# Nanobody substitutions against aspartate 1-decarboxylase

Target, aspartate 1-decarboxylase: MNISLLRTKIHRATVTGADLNYEGSVSICPDLIKASGLLMNERVDIYNCNNGARFSTYVIKGKKGEICLNGAAARHVQKGDLVIICSYCGLSMDEAKKHEPTVVFVNAKNKVTEKRKEDRKNNK

Starting nanobody, numbered sequentially along the chain: QVKLEESGGGSVQAGGSLRLSCAASGHISKIYDMGWFRQVPGKEREGVARIVIIDSSAWYADSVRDRFTISQDNAKNTVYLQMNSLKLEDTAIYYCTLELLILAISPGELDVWGQGTQVTVSS

Structure prediction before any mutation:
Amino acid sequence: MNISLLRTKIHRATVTGADLNYEGSVSICPDLIKASGLLMNERVDIYNCNNGARFSTYVIKGKKGEICLNGAAARHVQKGDLVIICSYCGLSMDEAKKHEPTVVFVNAKNKVTEKRKEDRKNNK
Amino acid sequence: QVKLEESGGGSVQAGGSLRLSCAASGHISKIYDMGWFRQVPGKEREGVARIVIIDSSAWYADSVRDRFTISQDNAKNTVYLQMNSLKLEDTAIYYCTLELLILAISPGELDVWGQGTQVTVSS
């Protein structure tokens, strides 16, 4: 039996743009892609902290400091909104017991301030 | 259980200055960021400024950039909004907000909000 677990999360990144006239995607700063371990074209779920919107899209490489929502995703954000960007993975029960998701914290300029692996056993 | 108290609002002539303060009290775990939203009656609220506590990095809405400055005093769990060169369009209720550093999955609904303070700019 496989279950879905958090693989990686970028916490409260600042939206730097919204582009209705581009293909549906999220453009993500290369340093955040590297820190999070997100892959090109990986599906992500995005949660908008400002308006409560929850939607899915896929990752493309953006510019330094960039978080830009493109195409239909642009309708869910405004520049300056805070978003949580999550990717999930399917794991067996044995894999899930050993799994530690990656969590990336950023500052107001989308620079990494902290990266950690979440230890599920500490939250009994 | 965390409470936010805003102060420093009031009336001022266009071109004037005000300084808002927001103090956090109660059972405070580690704070992630603090910030300000504003709302004109009948319109949706908008973000004004935000500061990430760990490194004091700040974000500003374009409408207030270069006129407003957010700062923090970590010893007092307090943030300040220095508002210079005030315009009629800055008239609004200003709300302080706070996010605690926790692993949250339901964003936006866990933010702490103050009661708001009125800023009125007259000609």

All structures and binding effects here were computed, not measured, and may be mistaken.

Round 1. Ile102Leu + Asp111Asn changed CDR3, where Ile102 had no lasting target contact and Asp111 formed a salt bridge with the target's Arg12. The pair probably raised affinity, per the model, and became the running best. Leu102 grazed the target's Phe105 and Arg116, while Asn111 made no consistent contact. These contacts did not explain the gain, but that salt bridge appeared dispensable.

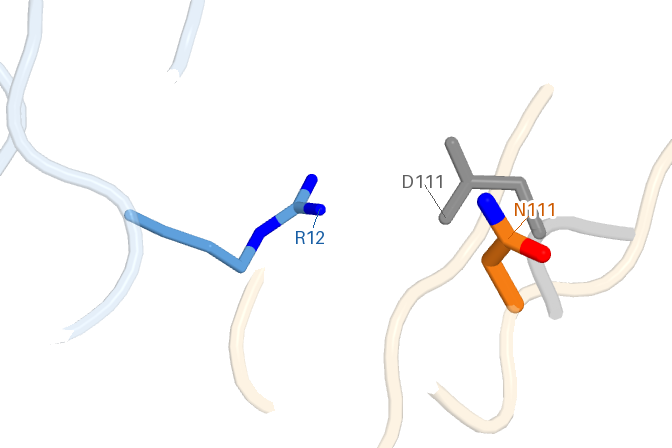
Asp111Asn near the target's Arg12, with the old side chain gray, the new one orange and target residues blue. Each close-up shows one of several predicted models, with close polar atoms joined by dashes; the text counts only contacts that most of the models share.

Round 2. Asp33Glu + Glu99Pro replaced acids in CDR1 and CDR3, both salt-bridged to the target's Arg12. Versus the running best, the variant was predicted to bind far worse and was dropped. Glu33 kept its bridge, whereas Pro99 only rested against Arg12. The binder's Arg50 gained a hydrogen bond to the target's Gly80 backbone, but its Tyr32 and Phe37 lost the target's His11 and Asn50, respectively. The longer acid or the rigid proline may have displaced neighboring contacts.

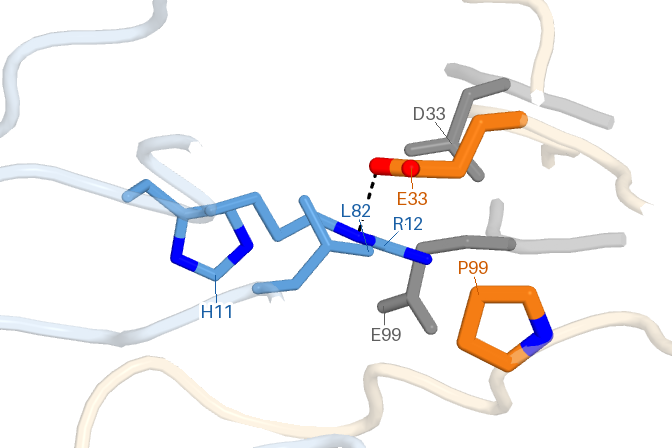
Asp33Glu + Glu99Pro with the target's His11, Arg12 and Leu82.

Round 3. Arg50Asn + Pro107Trp altered CDR2's Arg50, which hydrogen-bonded to the target's Thr14 and lay against Leu82, and CDR3's Pro107, which touched the target's Tyr47. Predicted binding worsened sharply, and the pair was discarded. No reliable pose emerged. Asparagine may have lacked arginine's reach, or tryptophan may have been too bulky.

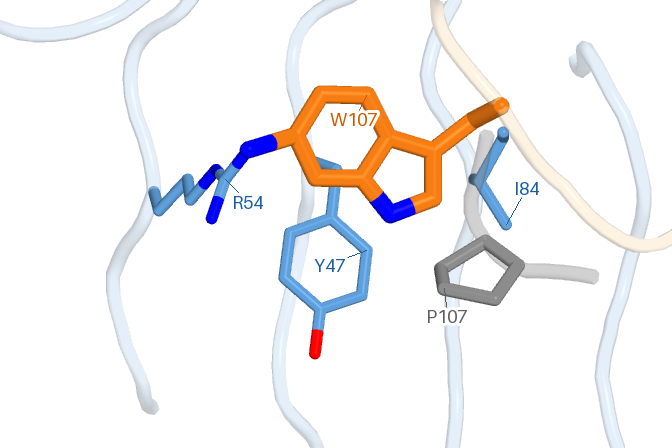
Pro107Trp with the target's Tyr47, Arg54 and Ile84.

Round 4. Asp55Ile + Leu101Tyr replaced a CDR2 hydrogen-bond partner of the target's Asn107 and a CDR3 contact with its Phe105. Computed affinity fell steeply, leaving the running best in place. The model could not place this binder with confidence. Isoleucine's side chain cannot hydrogen-bond, a plausible cost, although the larger Tyr101 could also have interfered.

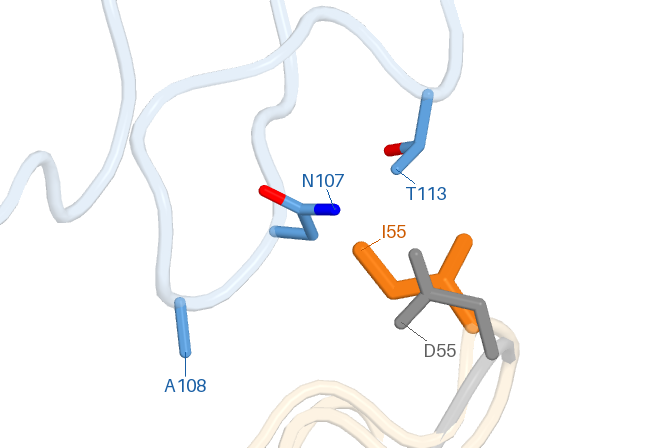
Asp55Ile overlaid on the earlier pose, with the target's Asn107, Ala108 and Thr113.

Round 5. Tyr32Gln + Arg50Ala included CDR1's Tyr32, which hydrogen-bonded to the backbone of the target's His11 and Val106 and lay against His11, Arg12 and Phe105. Arg50 again started on the target's Thr14 and Leu82. Carrying both substitutions, the binder was severely impaired in predicted binding and was set aside. Its pose was uncertain, perhaps because two patches lost large side chains at once.

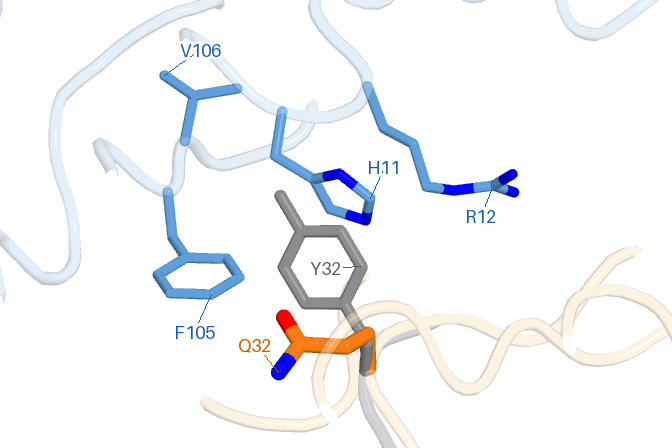
Tyr32Gln overlaid on the earlier pose, with the target's His11, Arg12, Phe105 and Val106.

Round 6. Glu99Gly + Leu101Glu changed CDR3, where Glu99 bridged to the target's Arg12 and Leu101 touched its Phe105. This variant was a stronger predicted binder and became the running best. Gly99 only brushed Arg12. Glu101 stayed against Phe105 and formed a salt bridge with the target's Arg116, despite the like-charged Glu114 nearby. The binder's Glu44 gained a hydrogen bond to the target's Gln78, its Leu100 backbone bonded to His11, and its Leu110 met Cys49. The new charge pair or a more flexible loop may have helped. Losing the Glu99 bridge now seemed an unlikely sole cause of round 2's result.

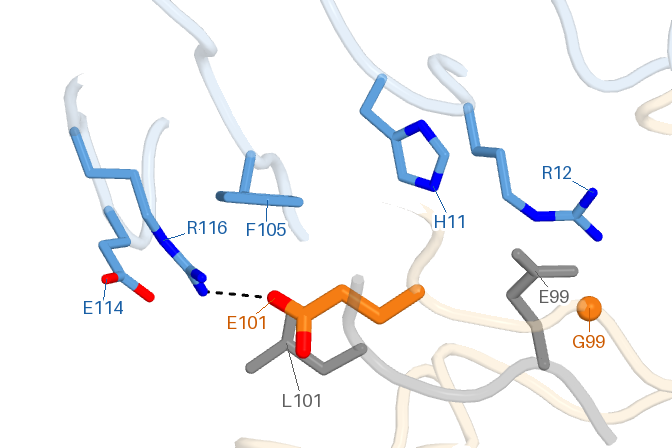
Glu99Gly + Leu101Glu with the target's His11, Arg12, Phe105, Glu114 and Arg116.

Round 7. Asp33Pro + Val52Pro replaced CDR1's salt bridge to the target's Arg12 and a CDR2 contact with its Asn107 and Ala108. Per the model, the pair probably lowered affinity greatly, and it was not kept. No dependable pose was found. Besides removing a charge, the prolines restricted the backbone and may have distorted either loop.

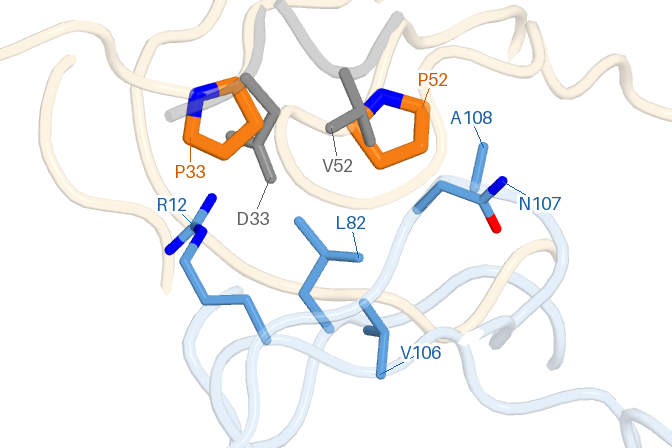
Asp33Pro + Val52Pro overlaid on the earlier pose, with the target's Arg12, Leu82, Val106, Asn107 and Ala108.

Round 8. Tyr32Glu + Asp33Pro + Ala104Gly altered the CDR1 pair spanning the target's His11, Arg12, Phe105 and Val106, plus a CDR3 alanine that grazed its Lys9 and Glu118. Versus the running best, the variant was expected to bind much worse and was dropped. The binding mode was unresolved. Since Ala104 had contributed little contact, CDR1 was the likelier cause.

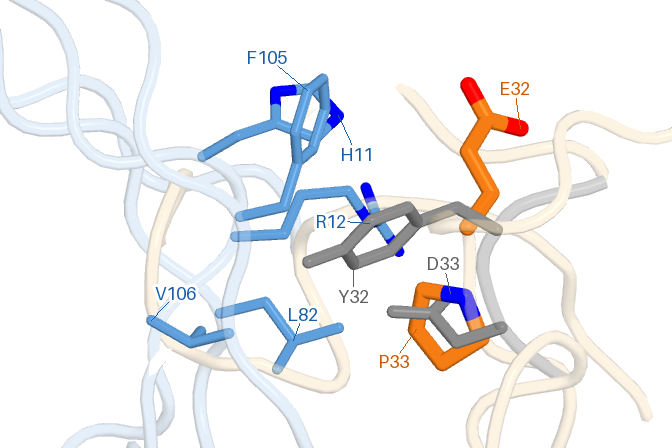
Tyr32Glu + Asp33Pro overlaid on the earlier pose, with the target's His11, Arg12, Leu82, Phe105 and Val106.

Round 9. Tyr32Gln + Asn111Leu revisited the tyrosine bonded to the target's His11 and Val106 backbone. In the running best, Asn111 now hydrogen-bonded to the target's Arg12 and Asn50 and met Cys49 through packing and a backbone bond. Predicted binding worsened, and the pair was discarded. Gln32 bonded to His11 and touched Arg12 but lost Val106 and Phase105's ring, while Leu111 retained only packing on Cys49. The binder's Arg50 gained a bond to the target's Gly80 backbone, which presumably could not offset the lost hydrogen bonds.

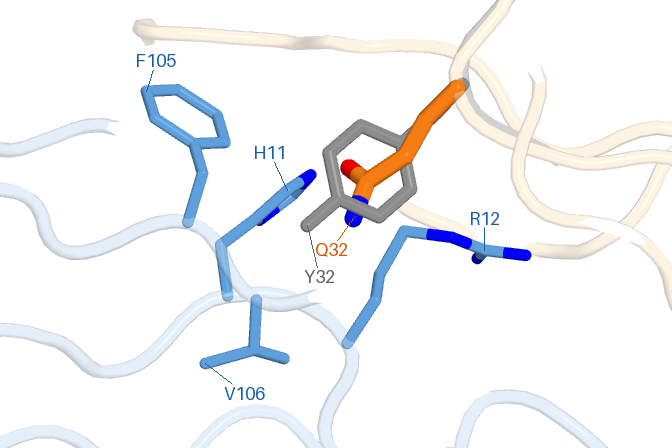
Tyr32Gln with the target's His11, Arg12, Phe105 and Val106.

Round 10. Tyr32Phe + Asp33Pro changed the CDR1 residues that bonded to the target's His11 and Val106 backbone and bridged to its Arg12. Computed affinity dropped heavily, so the running best stood. No credible pose was obtained. Phenylalanine kept the ring without its hydroxyl, but Asp33Pro, shared with rounds 7 and 8, was the recurring suspect.

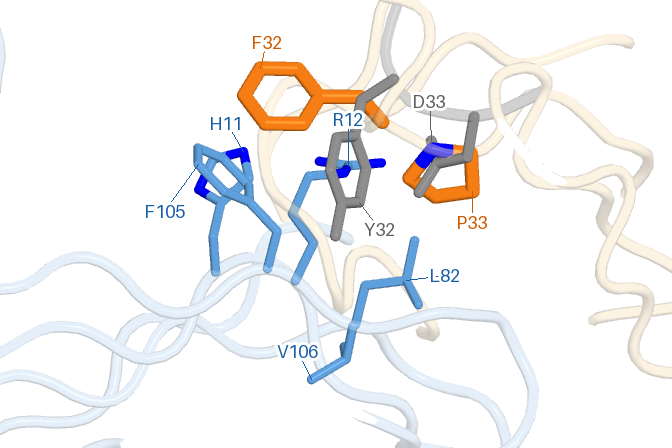
Tyr32Phe + Asp33Pro overlaid on the earlier pose, with the target's His11, Arg12, Leu82, Phe105 and Val106.

Round 11. Tyr32Arg + Asp33Gln replaced the same CDR1 contacts around the target's His11 and Arg12. With these substitutions, the binder was greatly impaired in predicted binding and was set aside. The model settled on no convincing pose. Adding a positive charge and removing a negative one beside Arg12 probably made this patch repulsive.

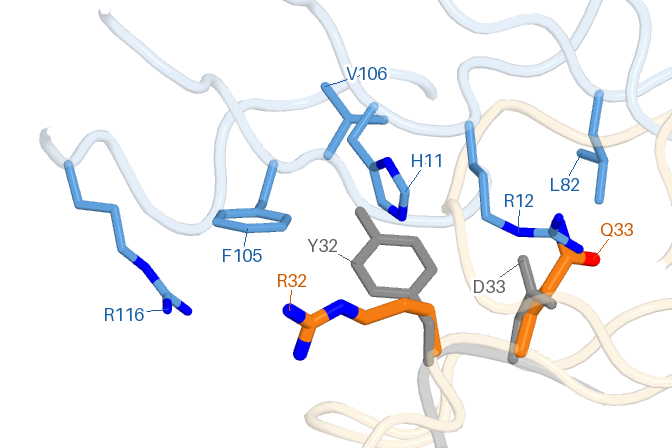
Tyr32Arg + Asp33Gln overlaid on the earlier pose, with the target's His11, Arg12, Leu82, Phe105, Val106 and Arg116.

Round 12. Tyr32His + Ile54Val + Leu110Tyr changed the CDR1 tyrosine, CDR2's contact with the target's Thr113 and CDR3's contact with its Cys49. The variant was a stronger predicted binder and became the running best. His32 still lay against the target's His11 and Arg12 and bonded to the Val106 backbone, though it gave up Phe105 and the His11 bond. Val54 kept Thr113. Tyr110 spread across the target's Tyr47, Cys49 and Ile84, hydrogen-bonded to Arg54, and bonded to Arg12 through its own backbone. The binder's Leu103 gained packing on the target's Leu6, Lys9 and Glu118, while its Glu44 lost Gln78 and its Asn111 lost the Asn50 bond and the backbone pairing with Cys49. A ring with a polar tip plausibly suited the mixed surface around Tyr110, though no variant isolated that substitution.

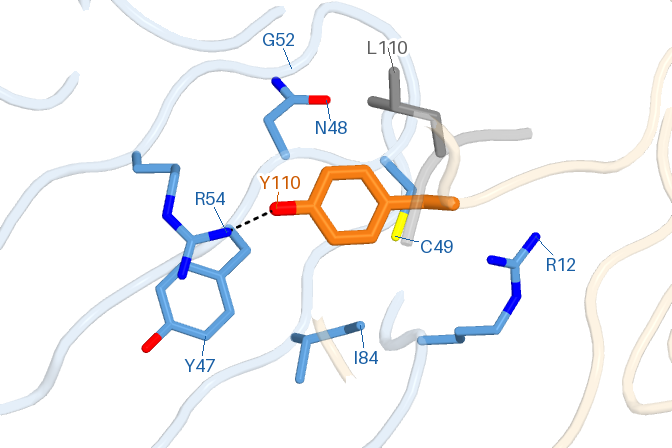
Leu110Tyr with the target's Arg12, Tyr47, Asn48, Cys49, Gly52, Arg54 and Ile84.

Round 13. Leu103Ala + Ile105Met altered CDR3, where Leu103 lay against the target's Leu6, Lys9 and Glu118 and Ile105 had no persistent contact. The model indicated that affinity probably fell sharply, and the pair was dropped. Ala103 no longer held the target, Met105 reached its Glu118, and the binder's Ser57 lost packing on the target's Ala108. Methionine apparently could not replace the surface that leucine had covered.

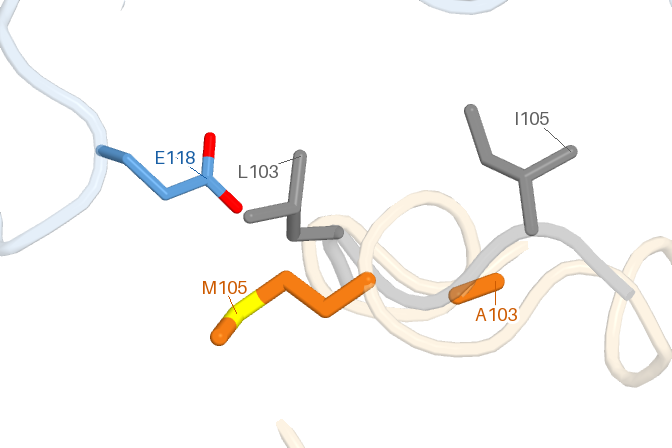
Leu103Ala + Ile105Met near the target's Glu118, with the old binder overlaid on the new pose.

Round 14. Ser57Phe + Glu101Ile + Tyr110Arg replaced a CDR2 serine that touched the target's Asn107 and bonded to its Ala108 backbone, the salt bridge to its Arg116, and the ring on its Tyr47, Cys49 and Ile84. Against the running best, the variant was predicted to bind far worse and was discarded. It had no trustworthy pose. Crowding by Phe57, the lost bridge, or repulsion between Arg110 and the target's Arg12 and Arg54 could each have contributed.

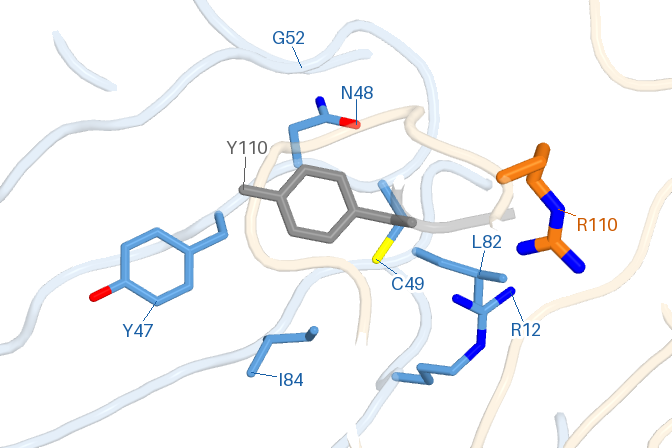
Tyr110Arg overlaid on the earlier pose, with the target's Arg12, Tyr47, Asn48, Cys49, Gly52, Leu82 and Ile84.

Round 15. Arg50Phe + Asp55Asn changed CDR2, where Arg50 bonded to the target's Thr14 and Gly80 backbone and touched Leu82, and Asp55 bonded to the target's Asn107. Predicted binding deteriorated greatly, and neither substitution was kept. The pose was again uncertain. Phenylalanine could not supply arginine's hydrogen bonds, though losing Asp55's charge may also have mattered.

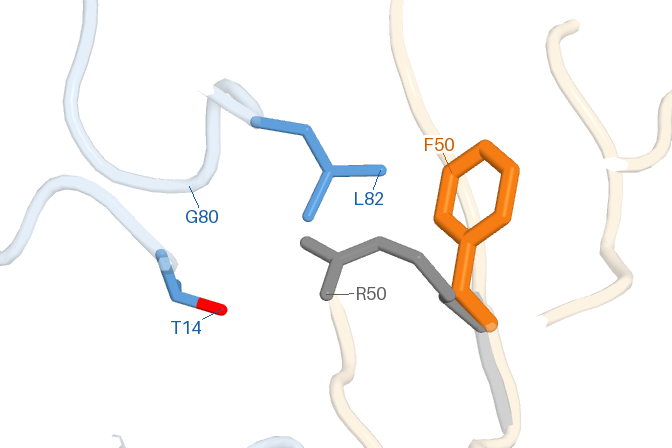
Arg50Phe overlaid on the earlier pose, with the target's Thr14, Gly80 and Leu82.

Round 16. Asp55Ser + Tyr110Met replaced the partner of the target's Asn107 and the tyrosine spanning its Arg12, Tyr47, Cys49, Arg54 and Ile84. Computed affinity was far lower, and the running best stood. The binder shifted: Ser55 only skimmed the target's Asn107 and Thr113, and Met110 touched Cys49 and Gly52 without tyrosine's hydrogen bonds. The binder's Val54 lost the target's Thr113, and its Leu103 lost Leu6 and Lys9. Weakening two separate anchors probably allowed the slip.

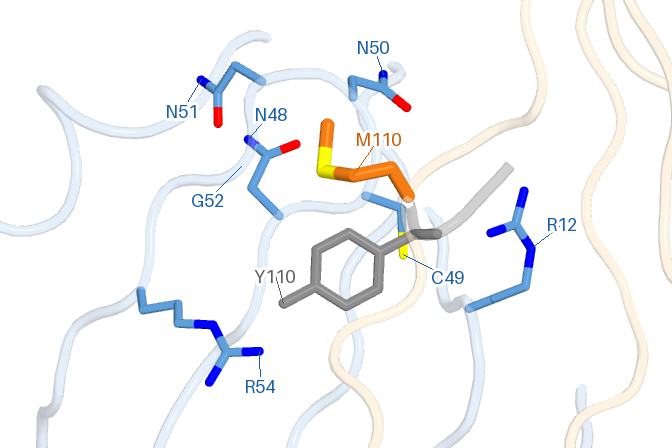
Tyr110Met with the target's Arg12, Asn48, Cys49, Asn50, Asn51, Gly52 and Arg54.

The best design overall came from round 12 and carried Tyr32His + Ile54Val + Glu99Gly + Leu101Glu + Ile102Leu + Leu110Tyr + Asp111Asn. It was predicted to bind far better than the start, with a confidently modelled interface.

Final sequence: QVKLEESGGGSVQAGGSLRLSCAASGHISKIHDMGWFRQVPGKEREGVARIVIVDSSAWYADSVRDRFTISQDNAKNTVYLQMNSLKLEDTAIYYCTLGLELLAISPGEYNVWGQGTQVTVSS

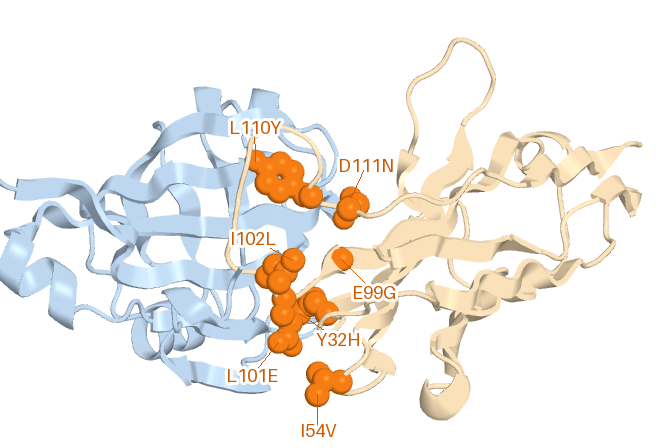
The final complex, with the target pale blue, the binder pale orange and side chains that differ from the start as orange spheres.

The predictions favored a binder built around the target's His11 and Arg12, with aspartate at binder position 33 for the salt bridge and a hydrogen-bonding ring, histidine or tyrosine, at 32 to reach the target's Val106 backbone. In CDR2, they favored Arg50 for the target's Thr14, Gly80 and Leu82, and Asp55 with a small polar Ser57 for its Asn107 and Ala108. In CDR3, they favored a flexible Gly99, an acid at 101 facing the target's Arg116, leucine at 103 against its Leu6, Lys9 and Glu118, tyrosine at 110 across its Tyr47, Cys49, Arg54 and Ile84, and a neutral polar Asn111. They disfavored prolines at binder positions 33, 52 and 99, added positive charge near the target's arginines, a shortened Leu103, and every tested replacement of Asp33, Arg50 or Asp55. Because substitutions always came in groups, each of these preferences remained an inference.